Researcher: Which surface of this DUF1844 domain-containing protein, from an Actinomycetes bacterium, does our minibinder cover?

Target: MTNIEETPQDEPFADGDEVDALRRELADADPGVVISNHCYGLFELAAVYLSEMPPRLNAAQVAIDALAALVETMGDRLGEAQVPLNEALAQLRLAWVQLSAVPSPDPKSGAATEGTSEVAPD

Starting binder: MSEYEEVIEELFDRLDRLKEEFKERLKKEKDPKLSVLLTLFLILVPLFEFQLKTFSKSSFPDMSGPSKDYFFVIFDYRIDFLERFLERIFRRD

Modeller: A mostly helical face, with hydrophobic residues such as Phe43, Leu92 and Leu99 alongside polar Asn37 and Glu44. The binder meets it with its second and third helices. All structures and binding effects here are predictions from scoring modelled interfaces, not measurements.

Researcher: What does F50Q/F81W do?

Modeller: It ranks about the same, so the start remains the running best. Gln50 only grazes the target's Glu80 and Pro84, while Trp81 keeps target Glu44 and Val48 but loses Ala47. A new hydrogen bond from binder Thr54 to Glu80 may compensate.

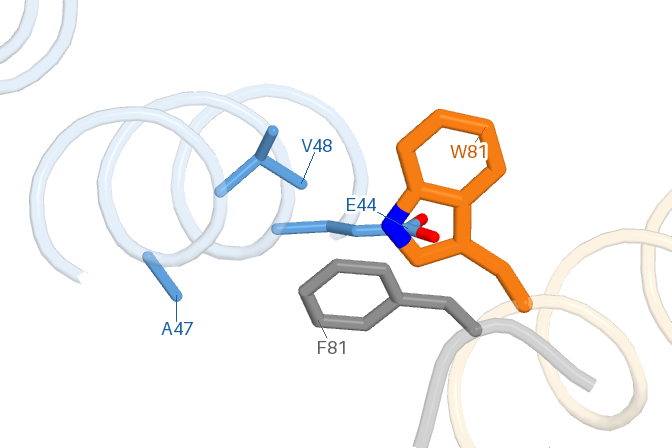
F81W beside target Glu44, Ala47 and Val48, with the old side chain gray, the new one orange and the target's residues blue. Dashes in these pictures mark polar contacts in a single prediction; some don't hold up in repeat predictions, and the text doesn't count them.

Researcher: And F71L, in the third helix?

Modeller: The ranking is essentially unchanged, and it is not kept. Neither side chain has a lasting hold on the target, though binder Phe81 and Phe85 lose some packing.

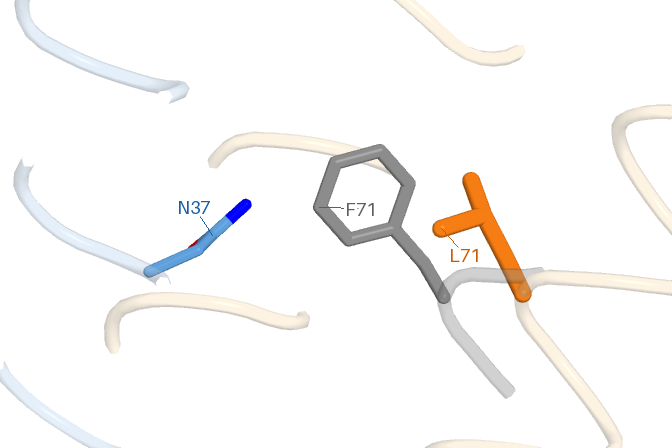
F71L with target Asn37.

Researcher: How about L37Y, in the second helix?

Modeller: It ranks worse. Binder Leu37 rests against target Leu50 and Ser51; with tyrosine, the complex cannot be placed reliably. The larger ring may not fit there.

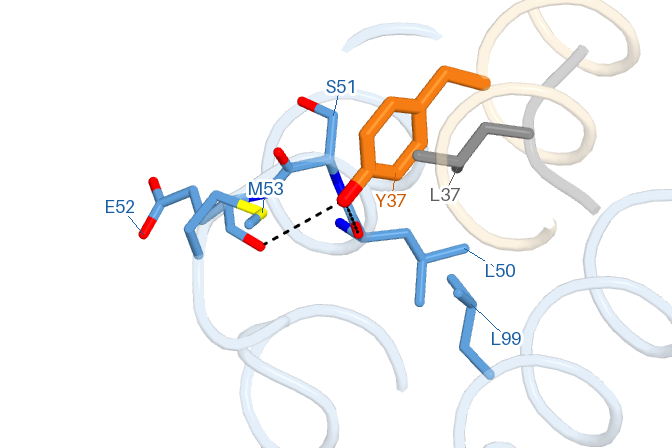
L37Y near target Leu50, Ser51 and Met53.

Researcher: What about L40Y/I43Y?

Modeller: That variant ranks far worse. Binder Leu40 nestles among target Phe43, Gln91, Leu92 and Ala95, and Ile43 meets Gln91. The tyrosines leave the binding arrangement uncertain, perhaps through crowding, though neither can be blamed alone.

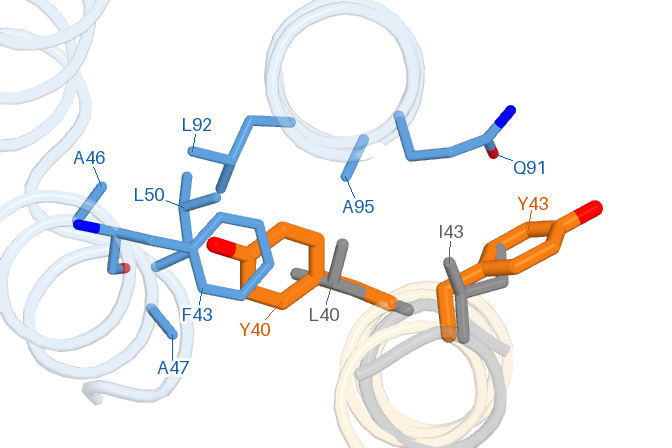
L40Y/I43Y laid onto the earlier design's pose, with target Phe43, Gln91, Leu92 and Ala95.

Researcher: And I43L/F50Y?

Modeller: It ranks worse, again without a dependable pose. The original Ile43 touches target Gln91, and Phe50 covers Glu80 and Pro84. Either the altered branching or the added hydroxyl could be responsible.

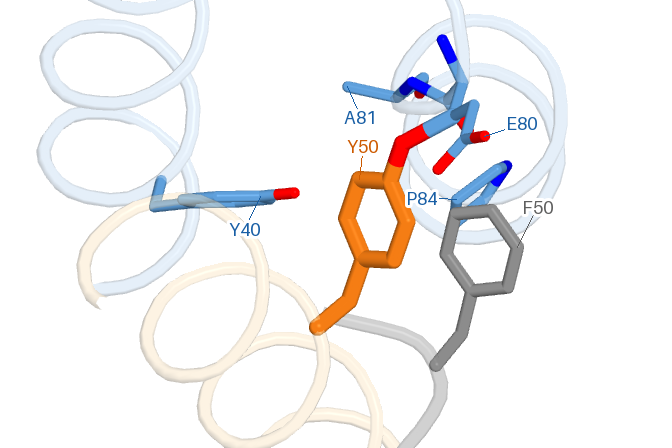
F50Y near target Glu80, Ala81 and Pro84.

Researcher: How does V36I fare?

Modeller: It ranks better and becomes the running best. Isoleucine touches the same target residues as valine, Ala95, Gln98 and Leu99, so its extra carbon probably fills that largely nonpolar patch more snugly.

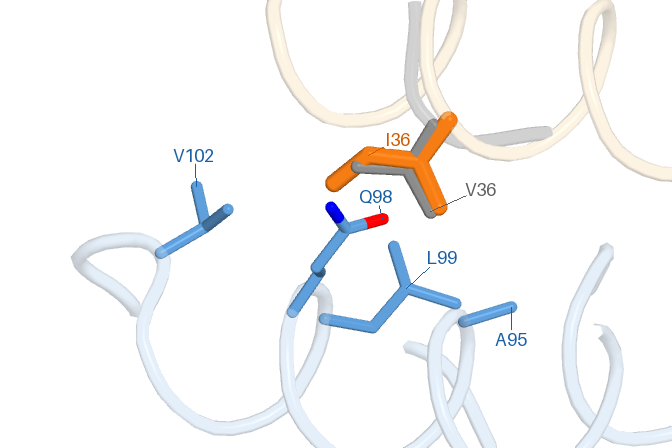
V36I against target Ala95, Gln98 and Leu99.

Researcher: With Ile36 in place, what does L37V/L40M do?

Modeller: The pair ranks worse. The shorter Val37 keeps target Ser51 but no longer reaches Leu50. Met40 touches target Ala47, Leu50 and Leu92, giving up Phe43, Gln91 and Ala95. The leucines seem to fit this hydrophobic stretch more closely.

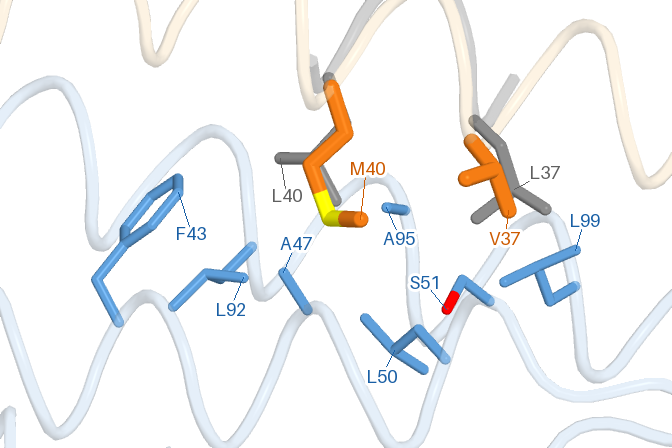
L37V/L40M among target Phe43, Ala47, Leu50, Ser51 and Leu92.

Researcher: And D69E/F81S?

Modeller: This ranks worse than the running best. Binder position 69 stays clear of the target. Ser81 hydrogen-bonds to target Glu44 but gives up the ring's packing against Ala47 and Val48, probably a poor exchange.

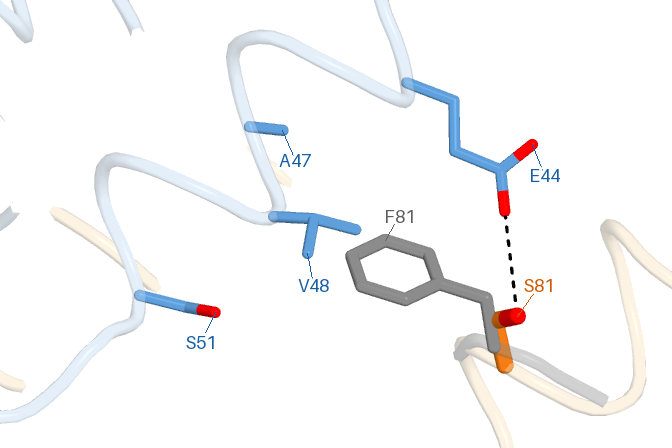
F81S beside target Glu44, Ala47 and Val48.

Researcher: What happens with Q51Y/Y70F?

Modeller: It ranks worse. Tyr51 lies against target Val33, Asn37 and Tyr40 but lacks glutamine's hydrogen bond to Asn37, while binder position 70 touches Leu22 either way. The lost bond may matter, although contacts also shift elsewhere.

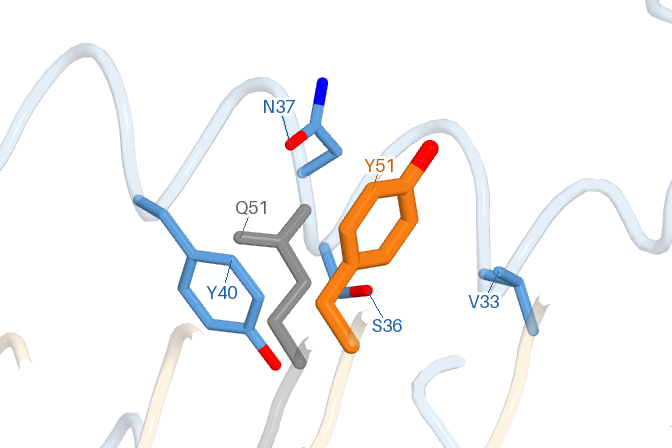
Q51Y with target Val33, Asn37 and Tyr40.

Researcher: And Q51E?

Modeller: It ranks far worse, and no reliable pose emerges. Binder Gln51 bonds to target Asn37 and leans on Tyr40. Glutamate cannot donate a hydrogen bond and brings negative charge to an acidic target, which might hurt in this design.

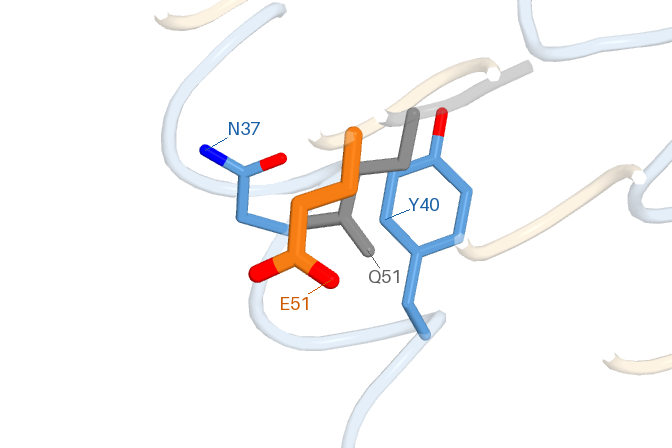
Q51E near target Asn37 and Tyr40.

Researcher: What comes of K33R/L44A?

Modeller: It ranks far better and is the new running best. Arg33 keeps lysine's contact with target Leu99 and trades Val102 for the loop residues Met53 and Pro55. Ala44 still touches target Phe43. Arginine's broad end may suit the loop, and alanine may let the helix sit closer, but their effects cannot be separated.

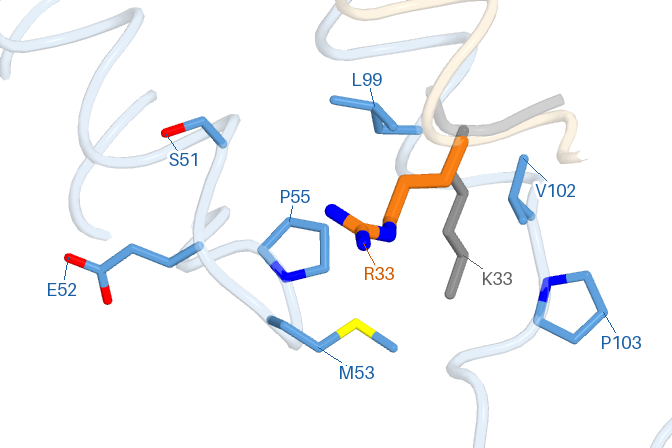
K33R among target Met53, Pro55, Leu99 and Val102.

Researcher: Building on that, how does F50L/I74Q do?

Modeller: It ranks better, and both mutations carry forward. Binder Leu50 meets target Glu80, Ala81 and Pro84, as phenylalanine does, while Gln74 drops isoleucine's faint touch on Asn37. Binder Ile43 gains target Ala88 and Thr54 gains Val33, but Leu47 loses Ala88 and Arg78 its bonds to Asn37. These mixed changes do not clearly explain the gain.

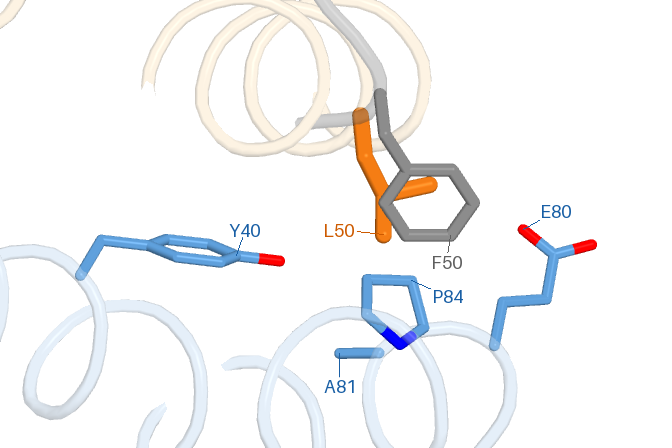
F50L against target Glu80, Ala81 and Pro84.

Researcher: What about R33E/F81L?

Modeller: That combination ranks worse. Glu33 retains target Leu99 but loses Met53 and Pro55, and Leu81 touches Glu44 instead of Ala47 and Val48. Either loss of packing, or the reversed charge, could account for it.

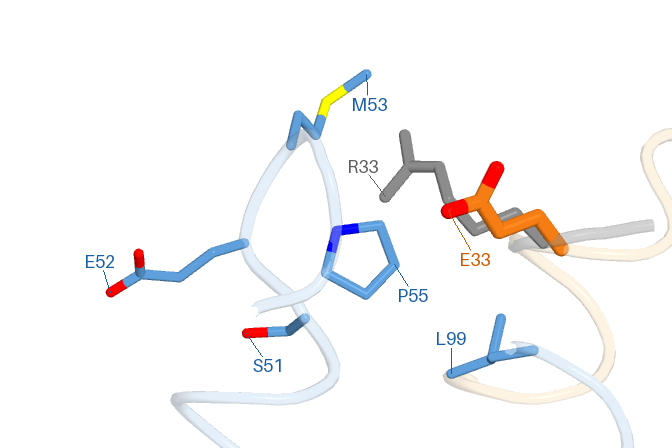
R33E near target Met53, Pro55 and Leu99.

Researcher: And R92M, near the binder's C-terminus?

Modeller: It ranks about level, so Arg92 stays. Methionine reaches target Met53, which that arginine no longer holds in the running best, but this peripheral contact seems to add little.

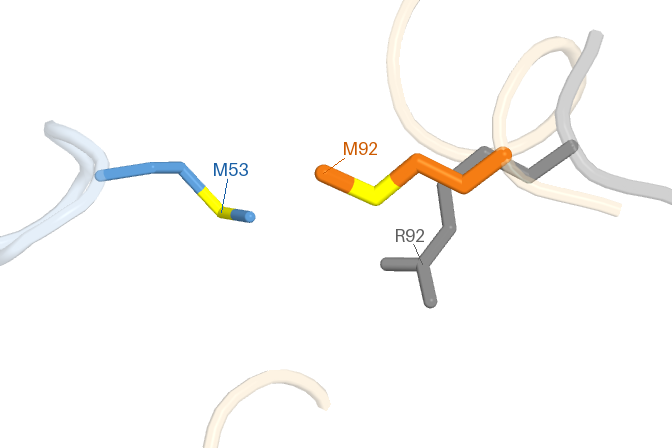
R92M beside target Met53.

Researcher: How does I8A/L40I compare?

Modeller: It ranks worse. Ile40 swaps target Ala47 for Ala95, and binder Arg78 loses packing against Glu44. Position 8, in the binder's first helix, is off the interface, but shrinking it could loosen the fold, so the cause is unclear.

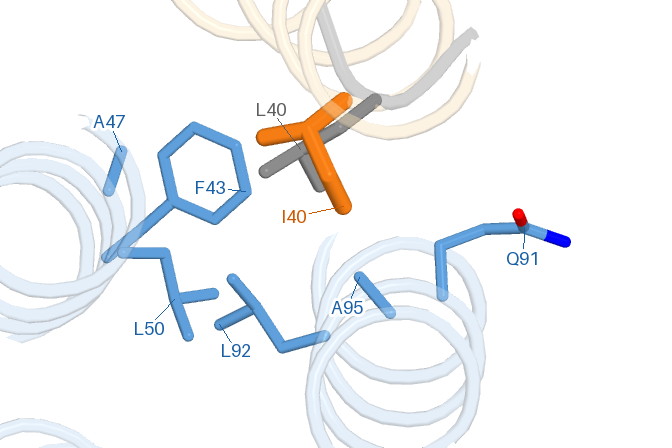
L40I among target Phe43, Ala47, Gln91, Leu92 and Ala95.

Researcher: What of Q51E/D76S?

Modeller: It ranks about the same and is not adopted. Glu51 keeps target Tyr40 but loses the Asn37 bond, and binder position 76 stays off the target. That bond is evidently dispensable here, unlike what Q51E alone suggests. Removing Asp76 may offset the added charge, or the intervening mutations may make the interface more forgiving.

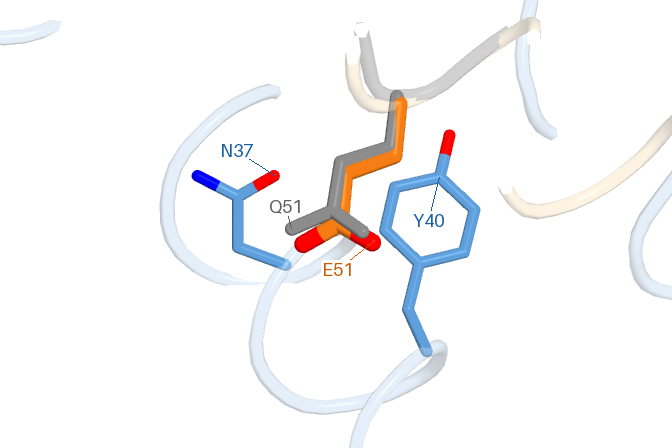
Q51E with target Asn37 and Tyr40.

Researcher: And L82K?

Modeller: It ranks far worse. Leu82 does not engage the target, whereas Lys82 forms a salt bridge with target Glu44. Meanwhile binder Leu47 and Phe48 lose target Phe43, and Leu40 trades Ala47 for Ala95. Leucine may support the binder's core, and neither the bridge nor Arg78's restored bonds to Asn37 appear to compensate.

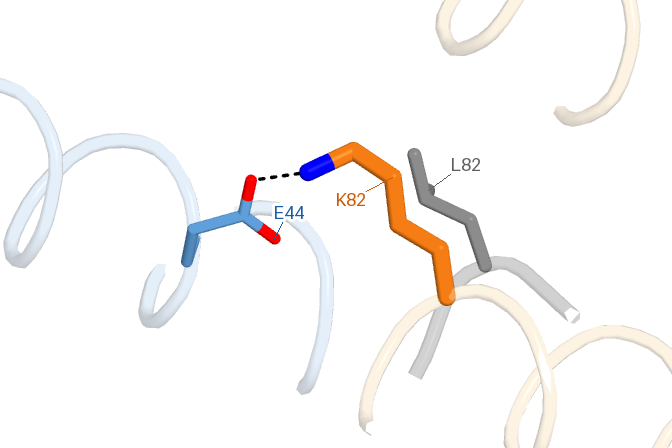
L82K beside target Glu44.

Researcher: Which design is best overall?

Modeller: The one carrying K33R/V36I/L44A/F50L/I74Q. It ranks far better than the start, and its interface is predicted with confidence.

Final binder: MSEYEEVIEELFDRLDRLKEEFKERLKKEKDPRLSILLTLFLIAVPLFELQLKTFSKSSFPDMSGPSKDYFFVQFDYRIDFLERFLERIFRRD

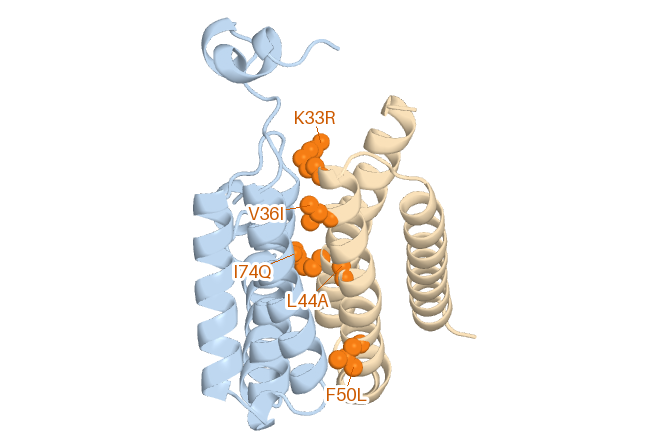
The final complex, with the target pale blue, the binder pale orange and side chains that differ from the start as orange spheres.

Researcher: So what does this target want from a binder?

Modeller: The predictions favor a second helix lined with well-fitted aliphatic side chains: Ile36 against target Ala95 and Leu99, Leu37 against Leu50 and Ser51, Leu40 between Phe43 and Leu92, Ile43 by Ala88 and Gln91, and Leu47 by Tyr40 and Phe43. They also favor Arg33 at the target's Met53 loop together with small Ala44, and binder Leu50 near Pro84 together with Gln74, each supported only as a pair.

On the third helix, an aromatic at 81 appears to suit target Val48, and Leu82 is worth keeping. Polar contacts complete the modelled interface: binder Gln51 with target Asn37, Arg78 with Glu44, and Ser64 and Ser67 with Glu25. Glutamine is the safer choice at 51, where tolerance of glutamate depends on context. The predictions argue against tyrosine at binder position 37 or at 40 and 43 together, and against trading hydrophobic packing for a lone hydrogen bond or salt bridge.